Q: What surface does the binder cover?

A: A patch of helices, loops and short stretches of strand on YdfG, an NADP-dependent 3-hydroxy acid dehydrogenase from Dyadobacter. The binder is a nanobody, and both chains are numbered sequentially. Every structure and effect on binding here is computed, not measured.

Q: The target sequence is: MSKNIIVSGASGGLGKDVVNKLAGGENNLYVTFGSKKVDTFQDLENVTSQVVDLTDQDAAMNFVNATIEKAGTIQAGIFLAGGYAPGNLHATDDALLEKMFNINFFTAFHLVKPLMKHFETTGGGQFIFIGARPALEADQGKGNFAYALSKSLVFKMAEFINSEGKSKNITATVIVPSTIDTPMNREAMPDADFSKWVSGTDIAENIAFVLSESGAKLRETVLKVYNNG

The starting nanobody, our first baseline, is: QVQLQESGGGLVQAGGSLRLSCTYSGQVDDDNAFGWFRQAPGKERETVATITESLDLIQYADAVKGRFTISRDNAKDTVYLEMNSLKPEDTAVYYCASFPSRGAADPPMNWGQGTQVTVSS

Computed backbone of the complex, before any changes:
């Protein structure tokens, strides 16, 4: 089934895996990059790329409105934009909190708001967020306090969307990866058992399932893609 | 792959100064950020300072504010930690690390080998 899909924050390995998976599935993808255009998708005729500062509410709204004008109806939003910073409570000040909230929460919120209205008027749609295990397990969030807090807002936002969307055929799913098997992660942990990790392809496959006919009937889903990690 | 090498540790009297250096090599893109971390005997590793150029952000632990300064020299592929007014409580192994500043996933840190700083009373 063909769909028009917004994919935010498509730079990097996860974005590449998600976009490549979905572009192979008869979809039209409207993807954003933060500050620099990546030419990774230039050979994919069903992918339209744009540099959008999603921390700017007006820029995000204009992007959604222009995409609706071009595509007609958007069926899903996949929000991959985010950022990471370490720091426990004692290494966290207001500036770090504000940056993490902007990157991990507001970049999604600025797209959710106009898309929620669109889905309400077009008979439904799906939101897919990327969560974080530190936001669910406080012991894992001690060393990345601001990051974990900012990601916790994503889970709560999904809960509100699912509540408001129940009578409107609107759902929100949070995909929660554990350690993703990347070259950087292997170098950082050379002695780890990589077979316990997940790939960006594994995450992309779970997203594709959520978008499938059967997956679209899931509500209130927090999908922990941890493997044995 | 980013490889990190710390230097500049040693023994110093309380009130003294040291500068730590972390040279990095390999492919470094605009999304790489860096930090200094420390681990005292019997304690967990803790953040000392980070520098995230892509976010225009420099952060310090409360215990080092006003005494330590992190900086990055891109021409020399080096991150520095200037440590002034050192206290015995600053005694620790200091680690340089790199981490991606952007991306949706929770990445692990890429650590250096560490350098010992000892501050005597």
């Amino acid at each position: 089934m063909s769909k028009n899909i917004i994919v935010s924050g498509a730079s990097g390995g996860l974005g590449k895996d998600v976009v490549n998976k979905l572009a192979g599935g008869e979809n039209n993808l409207y993807v954003t990059f933060g500050s620099k255009k990546v030419d990774t998708f230039q050979d994919l005729e069903n992918v339209t790329s744009q540099v959008v500062d999603l921390t700017d509410q007006d820029a995000a709204m204009n992007f959604v409105n222009a995409t609706i004008e071009k595509a007609g109806t958007i069926q899903a939003g996949i929000f991959l934009a985010g950022g990471y910073a370490p720091g426990n409570l004692h290494a966290t000040d207001d500036a770090l909190l504000e940056k993490m909230f902007n990157i991990n929460f507001f970049t999604a919120f600025h797209l959710v708001k106009p898309l929620m209205k669109h889905f309400e008027t077009t008979g439904g749609g799906q939101f897919i967020f990327i969560g974080a295990r530190p936001a669910l397990e406080a012991d894992q969030g001690k060393g990345n306090f601001a990051y974990a807090l900012s990601k916790s807002l994503v889970f709560k936002m999904a809960e509100f969307i699912n509540s408001e969307g129940k009578s409107k055929n609107i759902t929100a799913t949070v995909i929660v990866p554990s350690t993703i098997d990347t070259p950087m992660n292997r170098e950082a942990m050379p002695d780890a058992d990589f077979s316990k990790w997940v790939s960006g392809t594994d995450i992309a496959e779970n997203i594709a399932f959520v978008l499938s006919e059967s997956g679209a009937k899931l509500r209130e889903t927090v999908l922990k893609v941890y493997n044995n990690g | 792959q980013v490889q990190l090498q710390e230097s500049g540790g040693g023994l110093v009297q309380a009130g003294g100064s040291l500068r730590l250096s972390c040279t990095y090599s390999g492919q470094v893109d605009d999304d790489n950020a860096f930090g200094w971390f420390r681990q005292a005997p019997g304690k967990e590793r803790e953040t000392v300072a980070t520098i995230t150029e892509s976010l225009d952000l420099i952060q310090y632990a409360d215990a080092v504010k006003g005494r330590f300064t992190i900086s990055r020299d891109n021409a020399k592929d080096t991150v520095y930690l200037e440590m002034n007014s050192l206290k015995p409580e600053d005694t620790a192994v200091y680690y340089c690390a790199s981490f991606p500043s952007r991306g949706a996933a929770d990445p692990p840190m890429n650590w250096g080998q560490g350098t010992q700083v000892t501050v005597s009373s």

The first variant changes L to Y at position 55 in CDR2, where leucine rests against target I103 and hydrogen-bonds to the backbone-level contact partner K99. What is the predicted consequence?

A: Greatly reduced binding. No reliable pose emerges, perhaps because the ring is too bulky beside this helix.

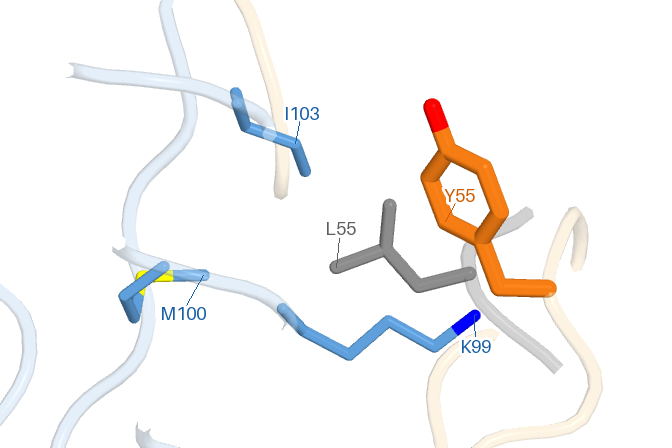
L to Y at 55, overlaid on the baseline pose near target K99, M100 and I103, with the old side chain gray, the new one orange and target residues blue. The close-ups each come from a single predicted structure, whose polar contacts are dashed; the text counts only contacts that most of the models share.

Q: Next come L to E at position 55, Q to F at 59 and F to M at 99. CDR2's Q59 hydrogen-bonds to target D93 and touches L96, while CDR3's F99 lies against target Y84 and P86. Better, worse or a tie?

A: Far worse in the prediction, with the binder's placement uncertain. Phenylalanine cannot keep glutamine's side-chain hydrogen bond, but any of the edits could be responsible.

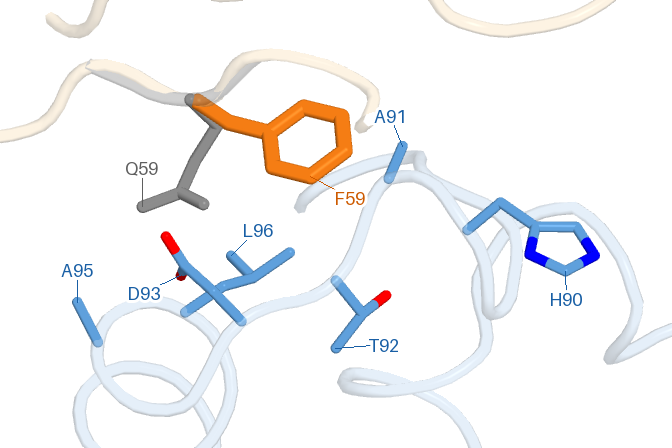
Q to F at 59, overlaid on the baseline pose near target H90, D93 and L96.

Q: CDR2's L57 nestles against target A95, L96 and K99. Is L to W at position 57 expected to help, or is it a liability?

A: A severe liability, leaving no trustworthy pose. Tryptophan probably overfills the space against the helix.

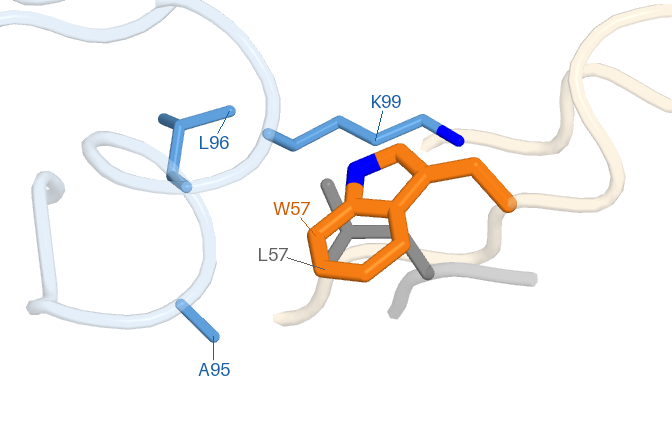
L to W at 57, with target A95, L96 and K99.

Q: Take N to K at position 32, L to Q at 57 and S to N at 101. CDR1's N32 grazes target M184, L57 sits on that helix, and CDR3's S101 pairs backbones with target Y84. What happens to predicted binding?

A: It falls sharply, and the pose is unresolved. Glutamine may be too polar for leucine's place, though its effect isn't isolated.

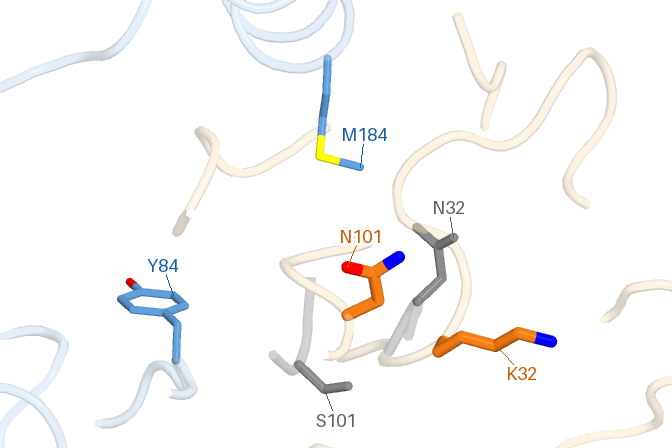
S to N at 101 and N to K at 32, overlaid on the baseline pose near target Y84 and M184.

Q: CDR3's D106 lies against target P134 and Y147. How would you rate D to P at position 106?

A: Far better in the prediction, making this the baseline. Proline keeps both contacts, and framework D62 now packs against target H90. A nonpolar side chain probably suits those two rings better than a charged one.

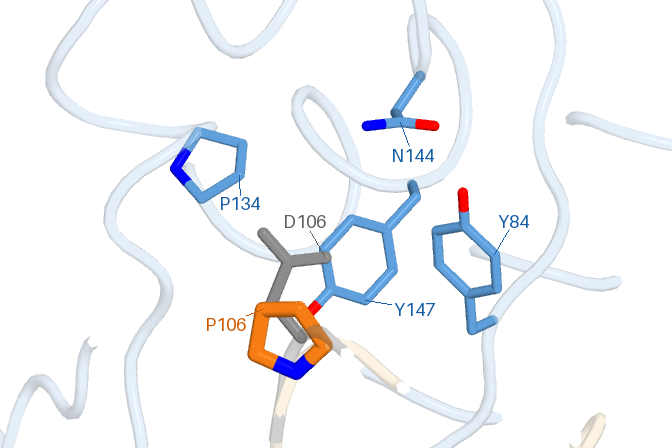
D to P at 106, with target Y84, P134, N144 and Y147.

Q: Consider L to I at position 55, F to R at 99 and A to E at 104. L55 and F99 touch the partners already described. CDR3's A104 tucks against target L80 and I130, with a backbone hydrogen bond to K151. Help or liability?

A: A large predicted liability, without a dependable pose. Glutamate may fit poorly in alanine's greasy niche, but the other edits could matter as much.

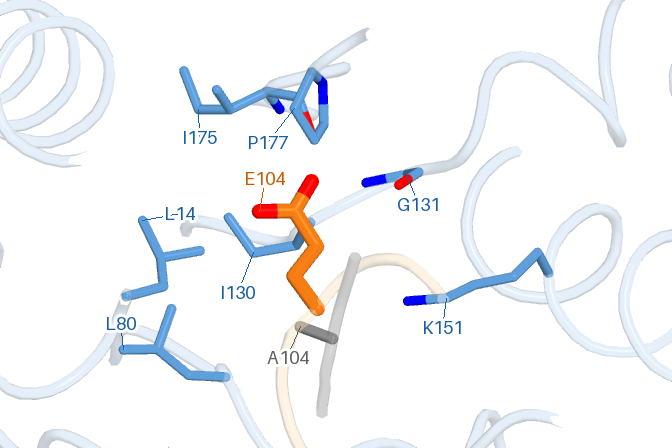
A to E at 104, overlaid on the baseline pose near target L80, I130 and K151.

Q: CDR2's S54 makes no lasting target contact. What follows from S to A at position 54?

A: Predicted binding is essentially unaltered, so the baseline stays. Alanine also stays clear of the target, which likely explains the tie, although binder A104 gains a backbone hydrogen bond with target L80.

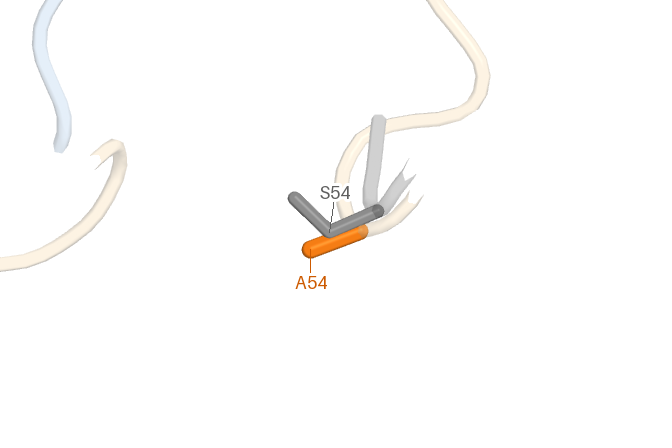
S to A at 54, with no target residue near enough to draw.

Q: And P to I at position 106, where proline meets target P134 and Y147: better, worse or tied?

A: A predicted tie, so proline stays. Isoleucine keeps both contacts and reaches target Y84, while binder A104 adds a backbone hydrogen bond to Y147. Nonpolar character seems to matter more here than proline's rigidity.

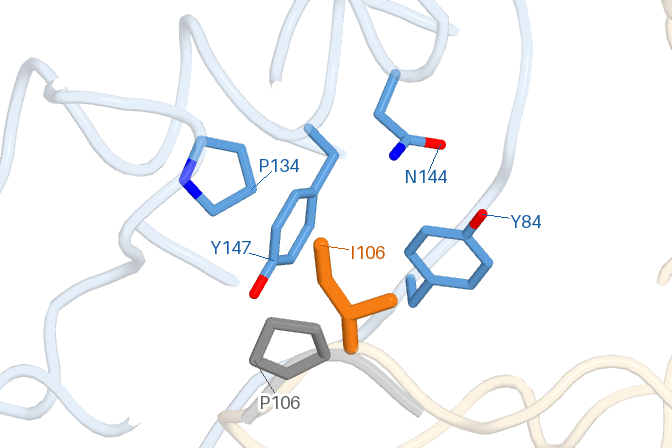
P to I at 106, with target Y84, P134, N144 and Y147.

Q: CDR3's A105 only brushes target Y147, P177 and I180. Does A to V at position 105 help or hurt?

A: It improves predicted binding and joins the baseline. Valine packs against P177 and I180, and binder P106 now meets target Y84. The extra methyl groups probably fill a hydrophobic gap.

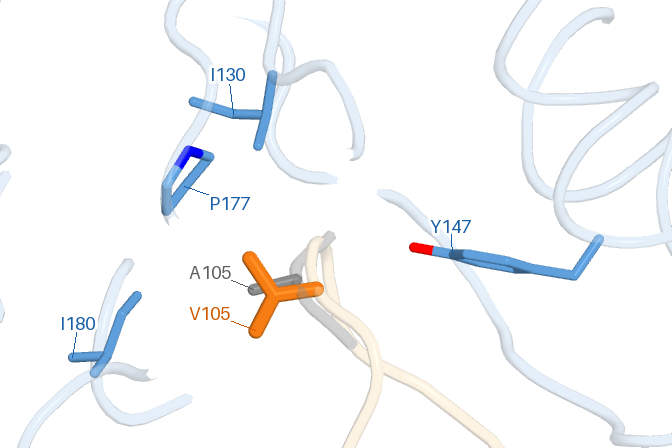
A to V at 105, with target I130, Y147, P177 and I180.

Q: Now L to Y at position 55, Q to K at 59 and P to V at 107. L55 contacts target K99 and I103, Q59 touches L96, and CDR3's P107 leans on Y84. What is the expected effect?

A: Much weaker binding, with no credible pose. Tyrosine at 55 was damaging alone and may suffice to explain this.

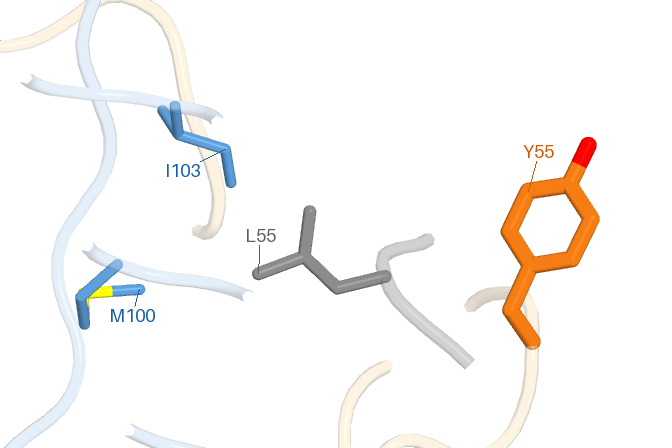
L to Y at 55, overlaid on the baseline pose near target M100 and I103.

Q: How do T to K at position 50, D to S at 56 and S to V at 101 rate? In CDR2, T50 touches target P86 and D56 has no stable partner; S101 bonds to the backbone of target Y84.

A: Far worse, by prediction, and the binder cannot be placed reliably. Larger side chains at 50 or 101 might crowd the target loop, but neither is tested alone.

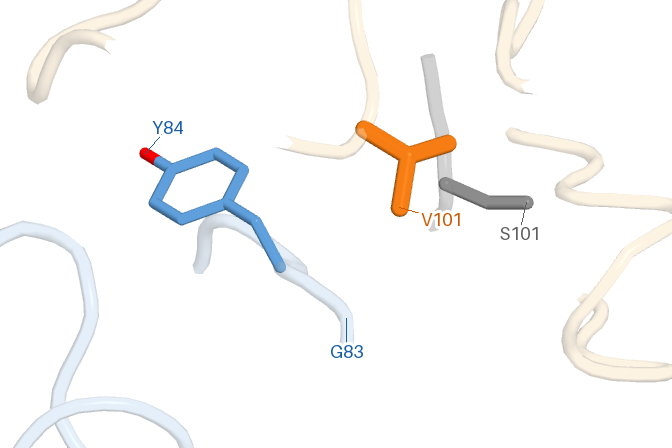
S to V at 101, overlaid on the baseline pose near target G83 and Y84.

Q: Within CDR3, take F to W at position 99, R to I at 102 and G to T at 103. F99 lies on target Y84 and P86, R102 skims G82 and G83, and G103 pairs with those glycines' backbones. Improvement or liability?

A: A predicted improvement, and all three enter the baseline. Tryptophan and threonine preserve the old contacts, isoleucine also grazes target I103, and binder T50 leaves P86. Such small shifts neither explain the gain nor single out an edit.

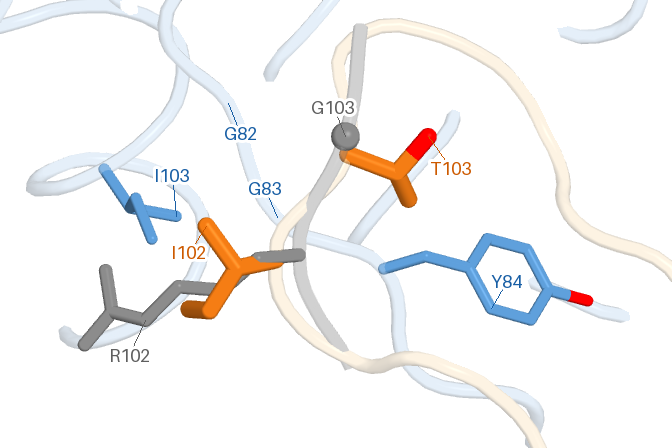
G to T at 103 and R to I at 102, with target G82, G83, Y84 and I103.

Q: CDR3's P100 rests on target M184. What does P to N at position 100 do?

A: Modelled binding is about unchanged, and the baseline stands. Asparagine holds no steady contact, suggesting that this packing contributes little.

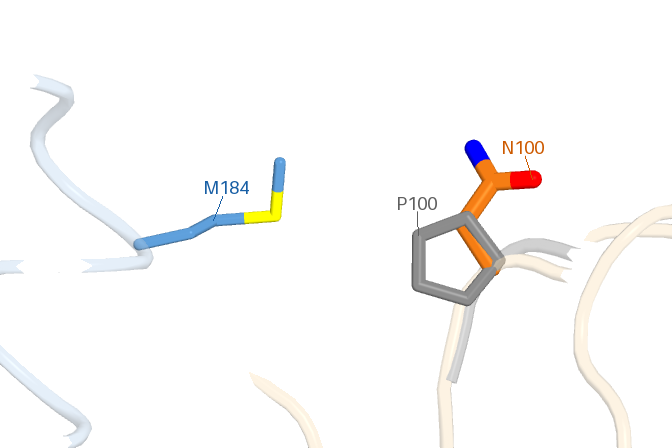
P to N at 100, with target M184.

Q: CDR3's M109 lightly touches target Y84 and A188. Is M to L at position 109 better, worse or level?

A: Level in the prediction, so methionine remains. Leucine settles against Y84, apparently an even exchange of hydrophobic side chains.

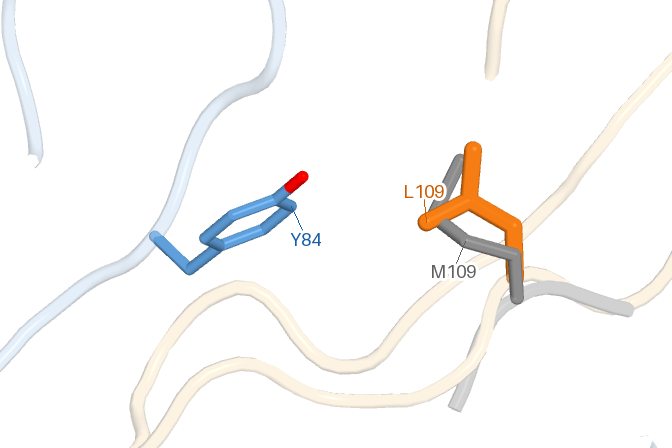
M to L at 109, with target Y84.

Q: What about I to T at position 58, T to G at 103 and P to D at 106? CDR2's I58 has no persistent contact, T103 bonds to target G82 and G83, and P106 touches Y84, P134 and Y147. Help or liability?

A: A major predicted liability. T58 remains free, and glycine keeps only the G82 bond. Aspartate loses Y84 but hydrogen-bonds to target N144 and Y147. Binder A104 loses target L80, I130 and K151, while V105, P108 and M109 gain packing. Restoring the charge at 106 plausibly contributes, given the earlier result there, but it isn't isolated here.

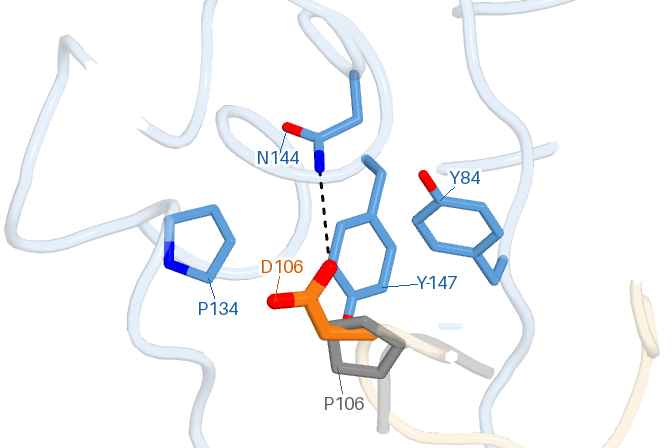
P to D at 106, with target Y84, P134, N144 and Y147.

Q: Which design is best overall?

A: The one with W99, I102, T103, V105 and P106, all in CDR3. Its interface is confidently modelled, and its predicted binding is far better than the start's.

Its sequence is: QVQLQESGGGLVQAGGSLRLSCTYSGQVDDDNAFGWFRQAPGKERETVATITESLDLIQYADAVKGRFTISRDNAKDTVYLEMNSLKPEDTAVYYCASWPSITAVPPPMNWGQGTQVTVSS

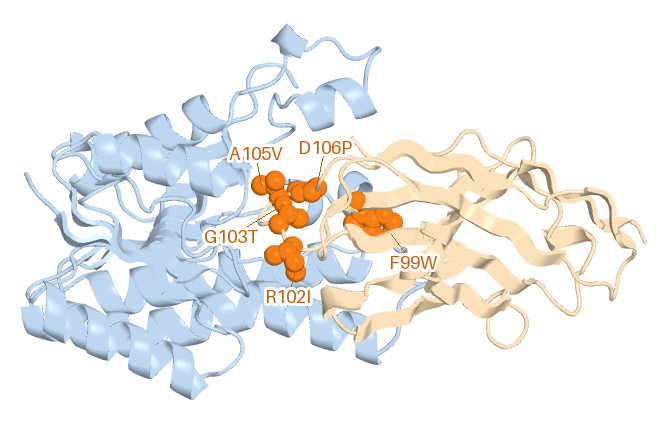
The final complex, with the target pale blue, the binder pale orange and the changed side chains as orange spheres.

Q: What does this target want from a binder?

A: The predictions favor a largely nonpolar CDR3: proline or isoleucine at 106 against target P134 and Y147, and valine at 105 against P177 and I180. The best design also has an aromatic at 99 over target Y84 and P86, a small A104 beside L80 and I130, and backbone bonds from 101 and 103 to the target's G82 to Y84 stretch.

In CDR2, they favor keeping leucines at 55 and 57 against the target helix. Binder Q59 and K65 engage target D93, and binder D30 pairs with target K36. Positions 54, 100 and 109 tolerate the substitutions tried. Avoid bulky aromatics at 55 and 57 and aspartate at 106, and treat charge at 104 with caution, though that evidence comes only from combined edits.